Side-chain swaps in a nanobody against a ParB-like protein

The target is a ParB-like nuclease domain-containing protein from Bacteroidota: MFTVKAFIQNSCHEYLTTHQVVCFAIIKRIYRRVLAGYRFGSIKVNNDELVTDGNHRYIAYKLAGIAINTVKSGCSFSDIRRSFKDIKIDTIEDWDYNCPYNRKYCNDDFLSDFEKIN

The starting binder is a nanobody, numbered sequentially along its chain: QLQLVESGGGLVQAGGSLRLSCTASGRILYMGWFRQGPGKEREFVASISLDGSFTYYADSVKGRFTISRDNAKNTLYLQMNSLKSEDTAVYYCAKVIDVDLLTGTVAPSGVDVWGKGTRVTVSS

In silico complex, binder last:
Amino acid sequence: MFTVKAFIQNSCHEYLTTHQVVCFAIIKRIYRRVLAGYRFGSIKVNNDELVTDGNHRYIAYKLAGIAINTVKSGCSFSDIRRSFKDIKIDTIEDWDYNCPYNRKYCNDDFLSDFEKIN
Amino acid sequence: QLQLVESGGGLVQAGGSLRLSCTASGRILYMGWFRQGPGKEREFVASISLDGSFTYYADSVKGRFTISRDNAKNTLYLQMNSLKSEDTAVYYCAKVIDVDLLTGTVAPSGVDVWGKGTRVTVSS
Repeated sequence: MFTVKAFIQNSCHEYLTTHQVVCFAIIKRIYRRVLAGYRFGSIKVNNDELVTDGNHRYIAYKLAGIAINTVKSGCSFSDIRRSFKDIKIDTIEDWDYNCPYNRKYCNDDFLSDFEKIN
Repeated sequence: QLQLVESGGGLVQAGGSLRLSCTASGRILYMGWFRQGPGKEREFVASISLDGSFTYYADSVKGRFTISRDNAKNTLYLQMNSLKSEDTAVYYCAKVIDVDLLTGTVAPSGVDVWGKGTRVTVSS
């Protein structure tokens, strides 16, 4: 069974998402880093309880069993409101690796500027 | 430095029950149990997230073993029911830092800190 999908489907969620699909590789990297003691920035949520930035961080933190900080965000560019329970997970493509601007997140070198908690 | 101390092991008849405990000297986000049987490699048994909402069990123990934790006491538990001779092993408490999110299993390389182990012997 695909463990992350089963967990998301069976969890209670306080927020909605615009995403039909999220990237497994990104979730996995964030989750591993969180378990190693690194913490990342707040996710952005609008007045309709919609995550406008940070869907992968939200999922990773929920997998770790810890709360993530939120801040108010601006407008969503989408009218779509989805339950996280219905989200699909792309286990094939690495969205950060496939985007040259984001490729730096595919290894841990950038974490040298971060404090570890634990 | 973080320390993990297991207890509750012993000799039990097949079909019986035991409850293992593991006390940590500090807070751990993701904890698990492993075991090593005679002449075998150390293998994953069960794991649990901080709030208990993400748990996983090896197929060989599903429905018989229950992992739980008491965060106020920094203590991890493994309730083992319907014990079989195949369950005979040294059981290790572990701080987990890497999980295979496709399968839910944890390889020994994903463990940061091991406990010293507690022996469980299941007699027929």

All structures and outcomes here are computed predictions about the interface, not measurements.

Would V96E, early in the binder's CDR3 loop, strengthen its grip on the target? No, it weakens the predicted grip. V96 only grazes target L35, yet with glutamate the binder has no reliable placement. A charge beside that hydrophobic helix residue may be costly to accommodate. The starting design remains the running best.

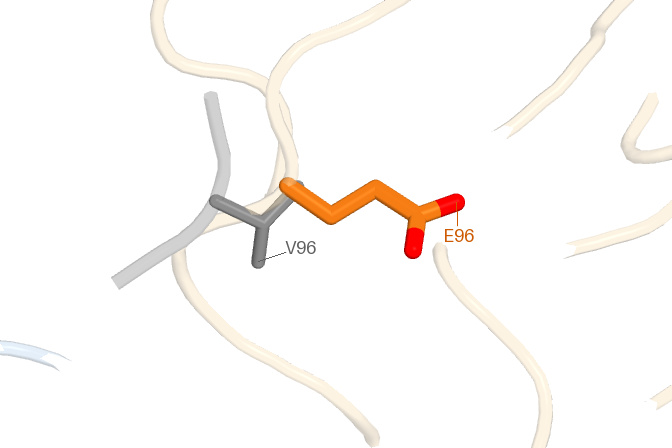
V96E, with the old side chain gray and the new one orange; target residues, blue in close-ups, are too distant to appear here. Only one of the repeated predictions is pictured each time, with dashes for its possible hydrogen bonds; the text follows the consensus of the predictions, so the two can differ.

Would the variant with D98T and G104R, both in CDR3, be a stronger or a weaker candidate? Weaker, the prediction suggests. Binder D98 lies against target R32, and G104 makes a backbone hydrogen bond to target T3. The variant's pose is uncertain. Losing a negative charge near arginine could hurt, as could crowding the glycine site, and this step cannot separate them.

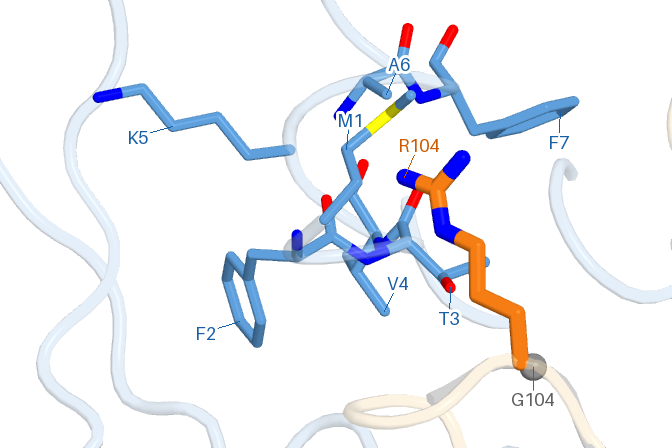
G104R laid onto the earlier design's pose, beside target residues M1 to F7.

Is the L101I variant expected to bind less or more avidly than the running best? Less avidly. In CDR3, L101 nestles among target helix residues V4, F24, K28 and Y31, whereas the isoleucine variant cannot be placed with confidence. Isoleucine has the same mass but branches closer to the backbone, so this pocket appears sensitive to shape.

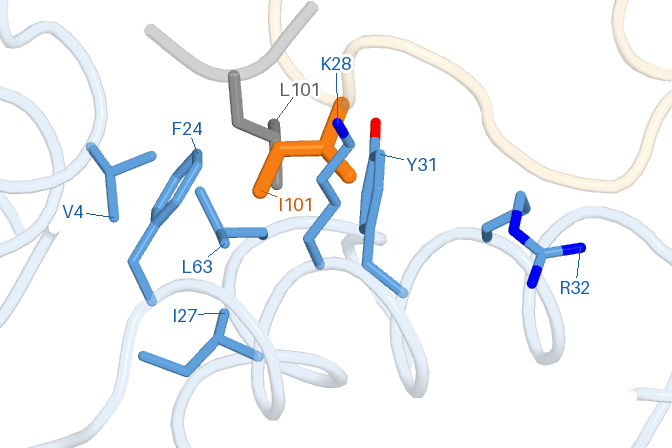
L101I among target V4, F24, K28 and Y31.

Would dropping the variant with I28T, L29I and V99I from the panel mean missing a better binder? No, it is predicted to bind about the same. In CDR1, position 28 has no lasting contact either way, while I29 keeps target L35 and trades V34 for I66. In CDR3, I99 adds target L35 to its contact with Y31. Binder Y30 also reaches target Y31, and binder S49 and L50 engage target A64. These extra contacts bring no clear gain, and the swaps are left behind.

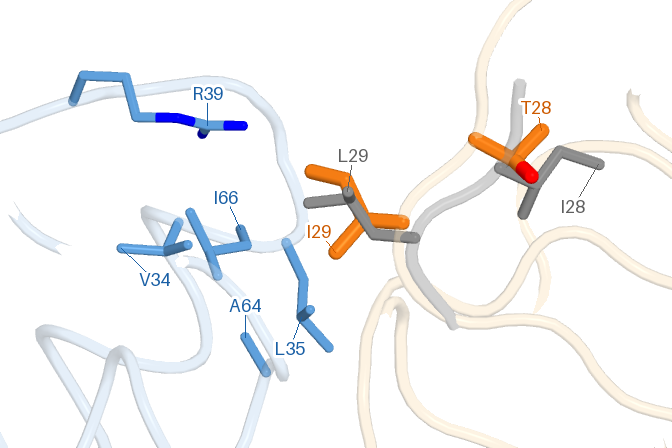
L29I and I28T near target V34, L35, A64 and I66.

Would L29V alone tighten the binder's hold? Yes, it strengthens predicted binding and becomes the running best. Valine keeps target L35 and exchanges V34 for I66. Binder Y30 now meets target Y31, and backbone hydrogen bonds form from binder L50 to target A64 and from binder L101 to target V4. The shorter side chain may let neighbouring loops settle closer. Isoleucine makes the same exchange in the previous step without a gain, but it is larger and comes with other swaps.

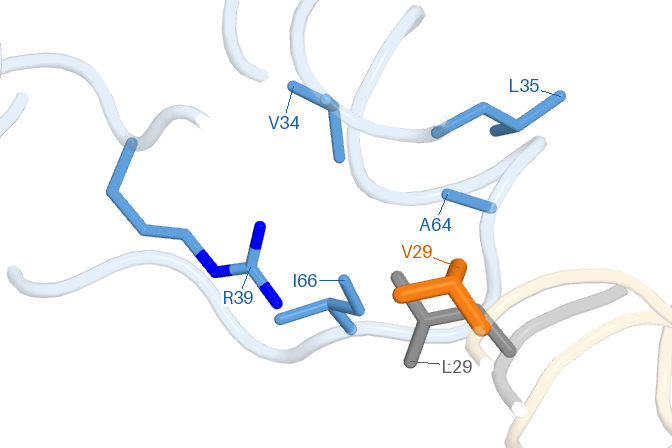
L29V near target V34, L35, A64 and I66.

Would Y30F in CDR1 with D51N in CDR2 make a stronger or a weaker candidate? Much weaker, by prediction. Binder Y30 rests on target Y31 and L35, and binder D51 on target G65, but the variant finds no dependable pose. Both swaps look mild, removing a hydroxyl and a charge, and the contacts do not explain so large a loss.

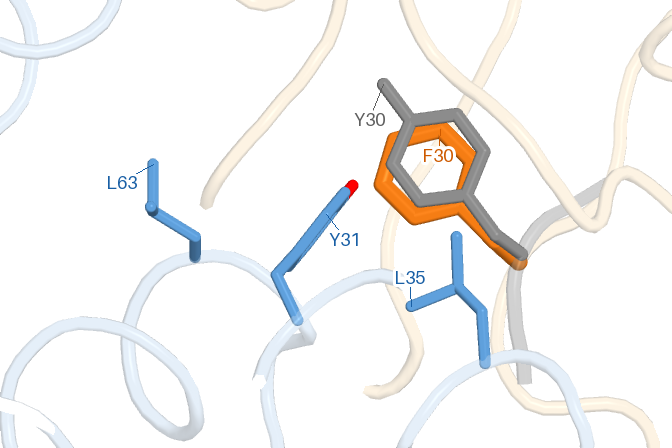
Y30F beside target Y31, L35 and L63.

Can you tell whether the variant with Y30V, F54S and I97L binds less or more avidly than the running best? Far more avidly, as modelled, and all three swaps carry forward. V30 keeps target L35 but lets go of Y31. In CDR2, S54 keeps target F7 and gives up T3 and L63, while binder Y56 picks up T3. In CDR3, L97 touches target A36 just as isoleucine does. Removing aromatic bulk may ease the fit, but no single swap can take the credit.

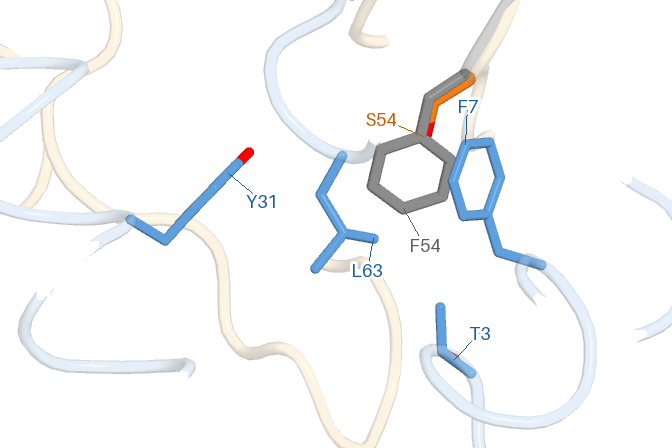
F54S beside target T3, F7, Y31 and L63.

Suppose the variant with S53W, L102I and G104H were left off the panel: would a better binder be missed? No, predicted binding declines sharply. Binder S53 only brushes target F7 and K62, and G104 now only brushes T3. Binder L102 does more, lying against target F2 and F24 and hydrogen bonding through its backbone to T3. With no trustworthy pose for the variant, either added bulk at 53 and 104 or altered branching at 102 could be responsible.

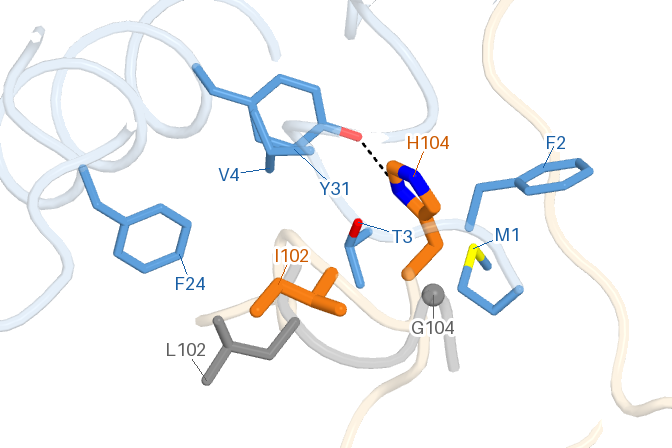
L102I and G104H near target F2, T3, V4 and F24.

Would R27S and V29Y, both in CDR1, strengthen the grip? No, the modelled grip is far weaker. Binder R27 just skims N118 at the target's end, while V29 now tucks against target L35, A64 and I66. The variant has no settled placement. Tyrosine may be too large for that space, although this step alone cannot rule out the lost arginine.

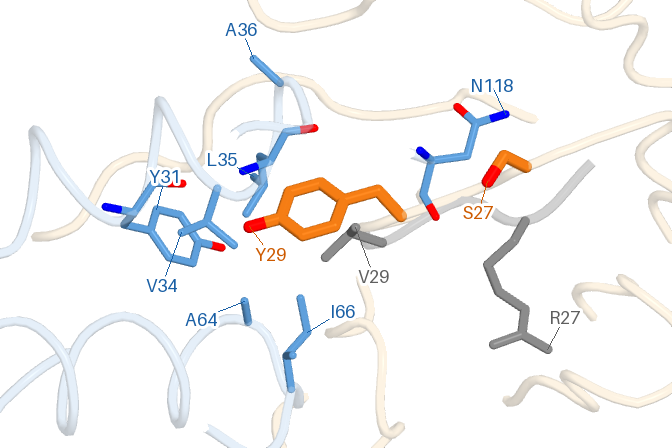
V29Y and R27S laid onto the earlier design's pose, with target L35, A64, I66 and N118.

Would the L50H variant be a stronger or a weaker candidate? Far weaker, it seems from the prediction. In CDR2, L50 pairs its backbone with target A64 and covers G65 and I66. Histidine holds no steady contact, the binder shifts, and binder S49 loses A64 too. Histidine could in principle make the same backbone bond, so leucine's hydrophobic packing probably holds this stretch in position.

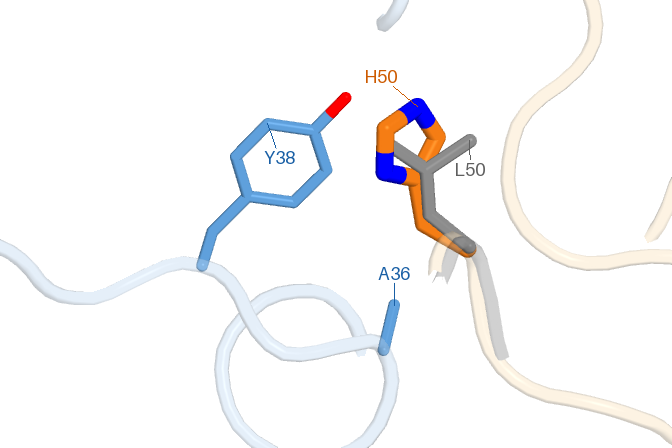
L50H with the old binder laid onto the new pose, near target A36 and Y38.

Would you expect the S54Y variant to bind less or more avidly than the running best? About equally avidly, as computed. Tyrosine keeps target F7 and adds T3 and L63, the same partners phenylalanine has in the starting design. The wider contact brings no clear benefit, which suggests a tolerant position, and S54 stays in the running best.

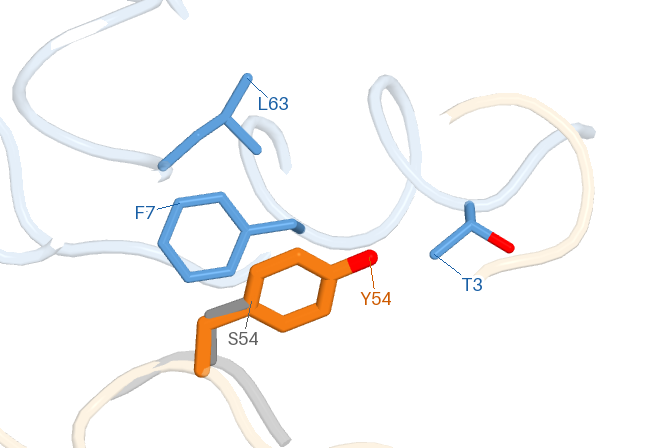
S54Y beside target T3, F7 and L63.

Would setting aside the variant with L50T, L97D and L102V mean overlooking a better binder? No, its predicted binding falls steeply. Binder L50 lies along target A64 to I66, L97 on A36, and L102 on F2 and F24. With all three replaced, no reliable pose emerges. Shorter side chains and a new charge plausibly undermine hydrophobic packing across the interface, though each swap's share is unknown.

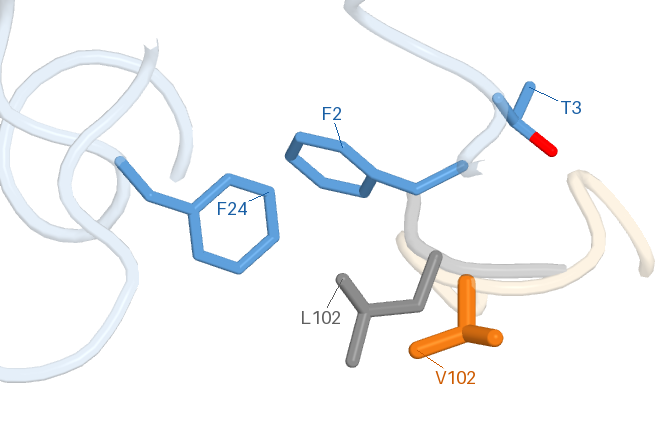
L102V laid onto the earlier design's pose, with target F2, T3 and F24.

Would V29Y on its own improve how the binder grips the target? No, it greatly weakens the predicted grip. Valine's fit against target L35, A64 and I66 gives way to an uncertain pose even with binder R27 retained. Tyrosine alone is therefore enough to do the damage, probably because its ring overfills the space between the target's helix and loop.

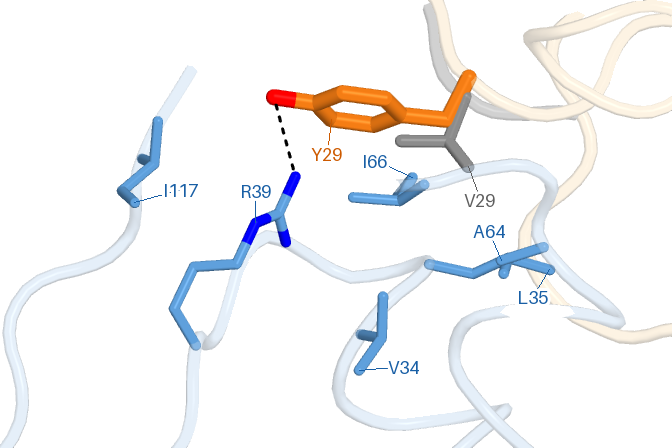
V29Y near target V34, L35, A64 and I66.

Would D51Y give a stronger or a weaker candidate? Much weaker, according to the prediction. Binder D51 sits against G65 in a target loop, and the tyrosine variant cannot be positioned reliably. A ring may crowd this close approach to the target's backbone. The lost charge may also matter, since the earlier variant containing D51N fares badly too, albeit with a second swap.

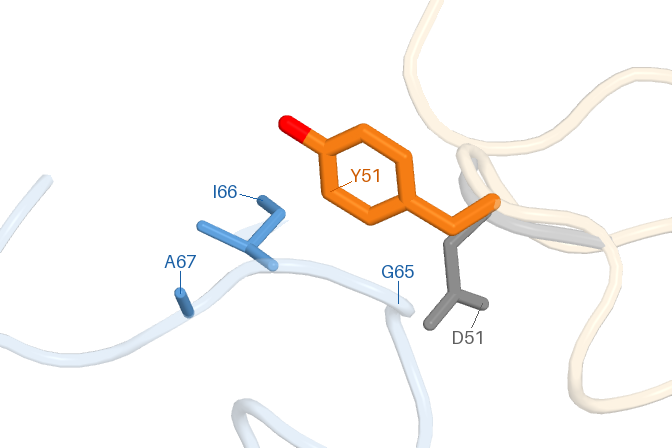
D51Y laid onto the earlier design's pose, beside target G65, I66 and A67.

Does the variant with S49N and S54F, both in CDR2, bind less or more avidly than the running best? More avidly, by prediction, and both swaps are kept. N49 retains the contact with target A64 and adds a hydrogen bond to the backbone of L63, plausibly because asparagine reaches farther than serine. F54 spreads over target T3, F7 and L63. Binder L101 also gains L63, while binder Y56 loses T3. Closer engagement around L63 may explain the gain, but neither swap is tested alone.

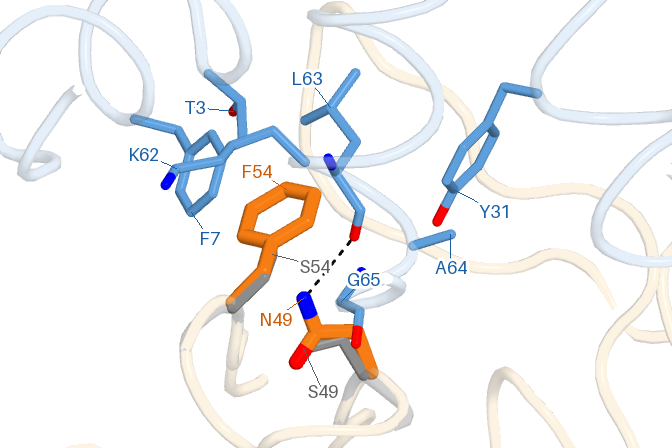
S49N and S54F with target T3, F7, L63 and A64.

If the variant with L97A, T103I and G104A were dropped, would a better binder go with it? No, computed binding is far poorer. Binder L97 contacts target A36, while T103 and G104 each make a backbone hydrogen bond to target T3. The variant lacks a convincing pose. Alanine may fall short of A36, or replacing threonine and the flexible glycine may distort CDR3 beside T3.

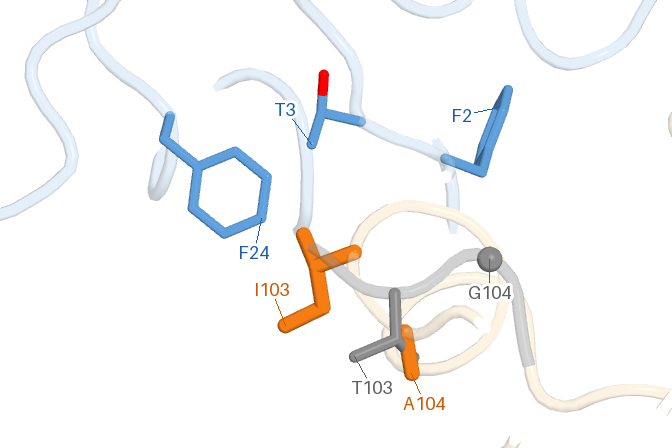
T103I and G104A near target F2, T3 and F24.

Would L101I strengthen the grip of the present running best? No, it weakens predicted binding here as well. This time the binder stays placed, and I101 keeps the backbone hydrogen bond with target V4 and the packing against V4, F24, K28 and Y31. It loses target L63, which supports the inference that leucine's shape fills this pocket better.

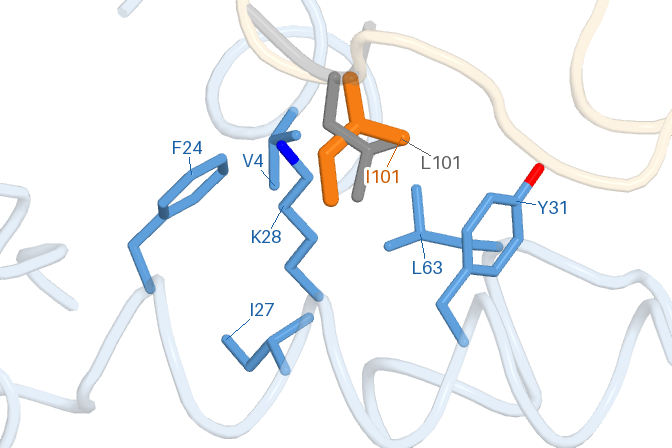
L101I among target V4, F24, K28, Y31 and L63.

Would N49L, D98Y and L102M together make a stronger or a weaker candidate? Far weaker, as modelled, with no dependable pose. Leucine lacks the amide that lets N49 bond to the backbone of target L63. Tyrosine adds bulk where D98 only grazes target L35, and methionine puts a more flexible chain where L102 meets target F2 and F24. Any of these could contribute, and none is kept.

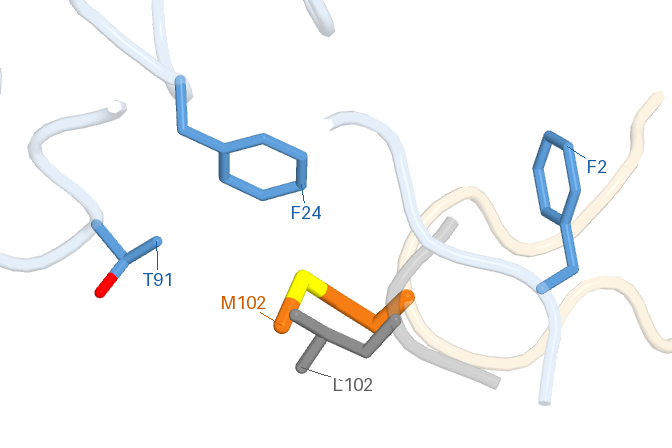
L102M near target F2, F24 and T91.

The best design overall carries L29V, Y30V, S49N and I97L, with position 54 back at phenylalanine. It has a confidently modelled interface and is predicted to bind far better than the start: QLQLVESGGGLVQAGGSLRLSCTASGRIVVMGWFRQGPGKEREFVASINLDGSFTYYADSVKGRFTISRDNAKNTLYLQMNSLKSEDTAVYYCAKVLDVDLLTGTVAPSGVDVWGKGTRVTVSS

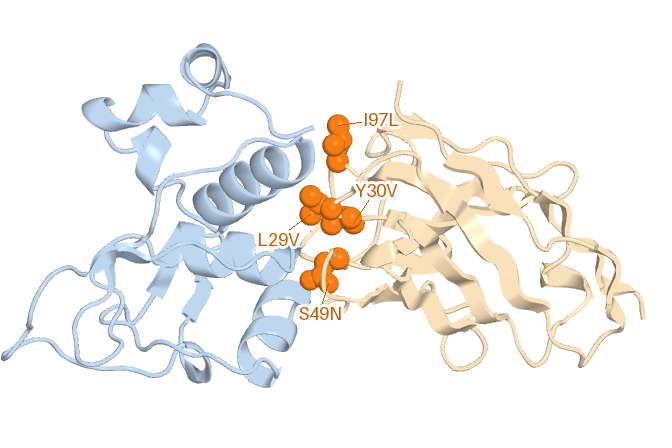
The whole final complex, with the target pale blue, the binder pale orange and side chains that differ from the start as orange spheres.

The predictions favor a binder that meets this target with well-fitted hydrophobic side chains and backbone hydrogen bonds. In CDR3, they favor leucine at 101 for the pocket of target V4, F24, K28, Y31 and L63, and leucine at 102 against F2 and F24, although 102 is only varied alongside other positions. Binder residues 101 to 104 hydrogen bond to target T3 and V4, so T103 and G104 are worth preserving. Binder L97 and V99 add aliphatic contacts with target A36 and Y31.

In CDR1, the favored design has small valines at 29 and 30 against target L35, with V29 also reaching A64 and I66. In CDR2, it follows target L63 to I66 with a hydrogen-bonding N49, a hydrophobic L50 and a compact, acidic D51. Position 54 is more forgiving, accepting serine, tyrosine or phenylalanine against target F7.

The predictions argue against tyrosine at 29 or 51, histidine at 50, glutamate at 96 and isoleucine at 101. They also favor judging a swap by its fit, since added contacts can leave predicted binding unchanged while a small change in branching can weaken it.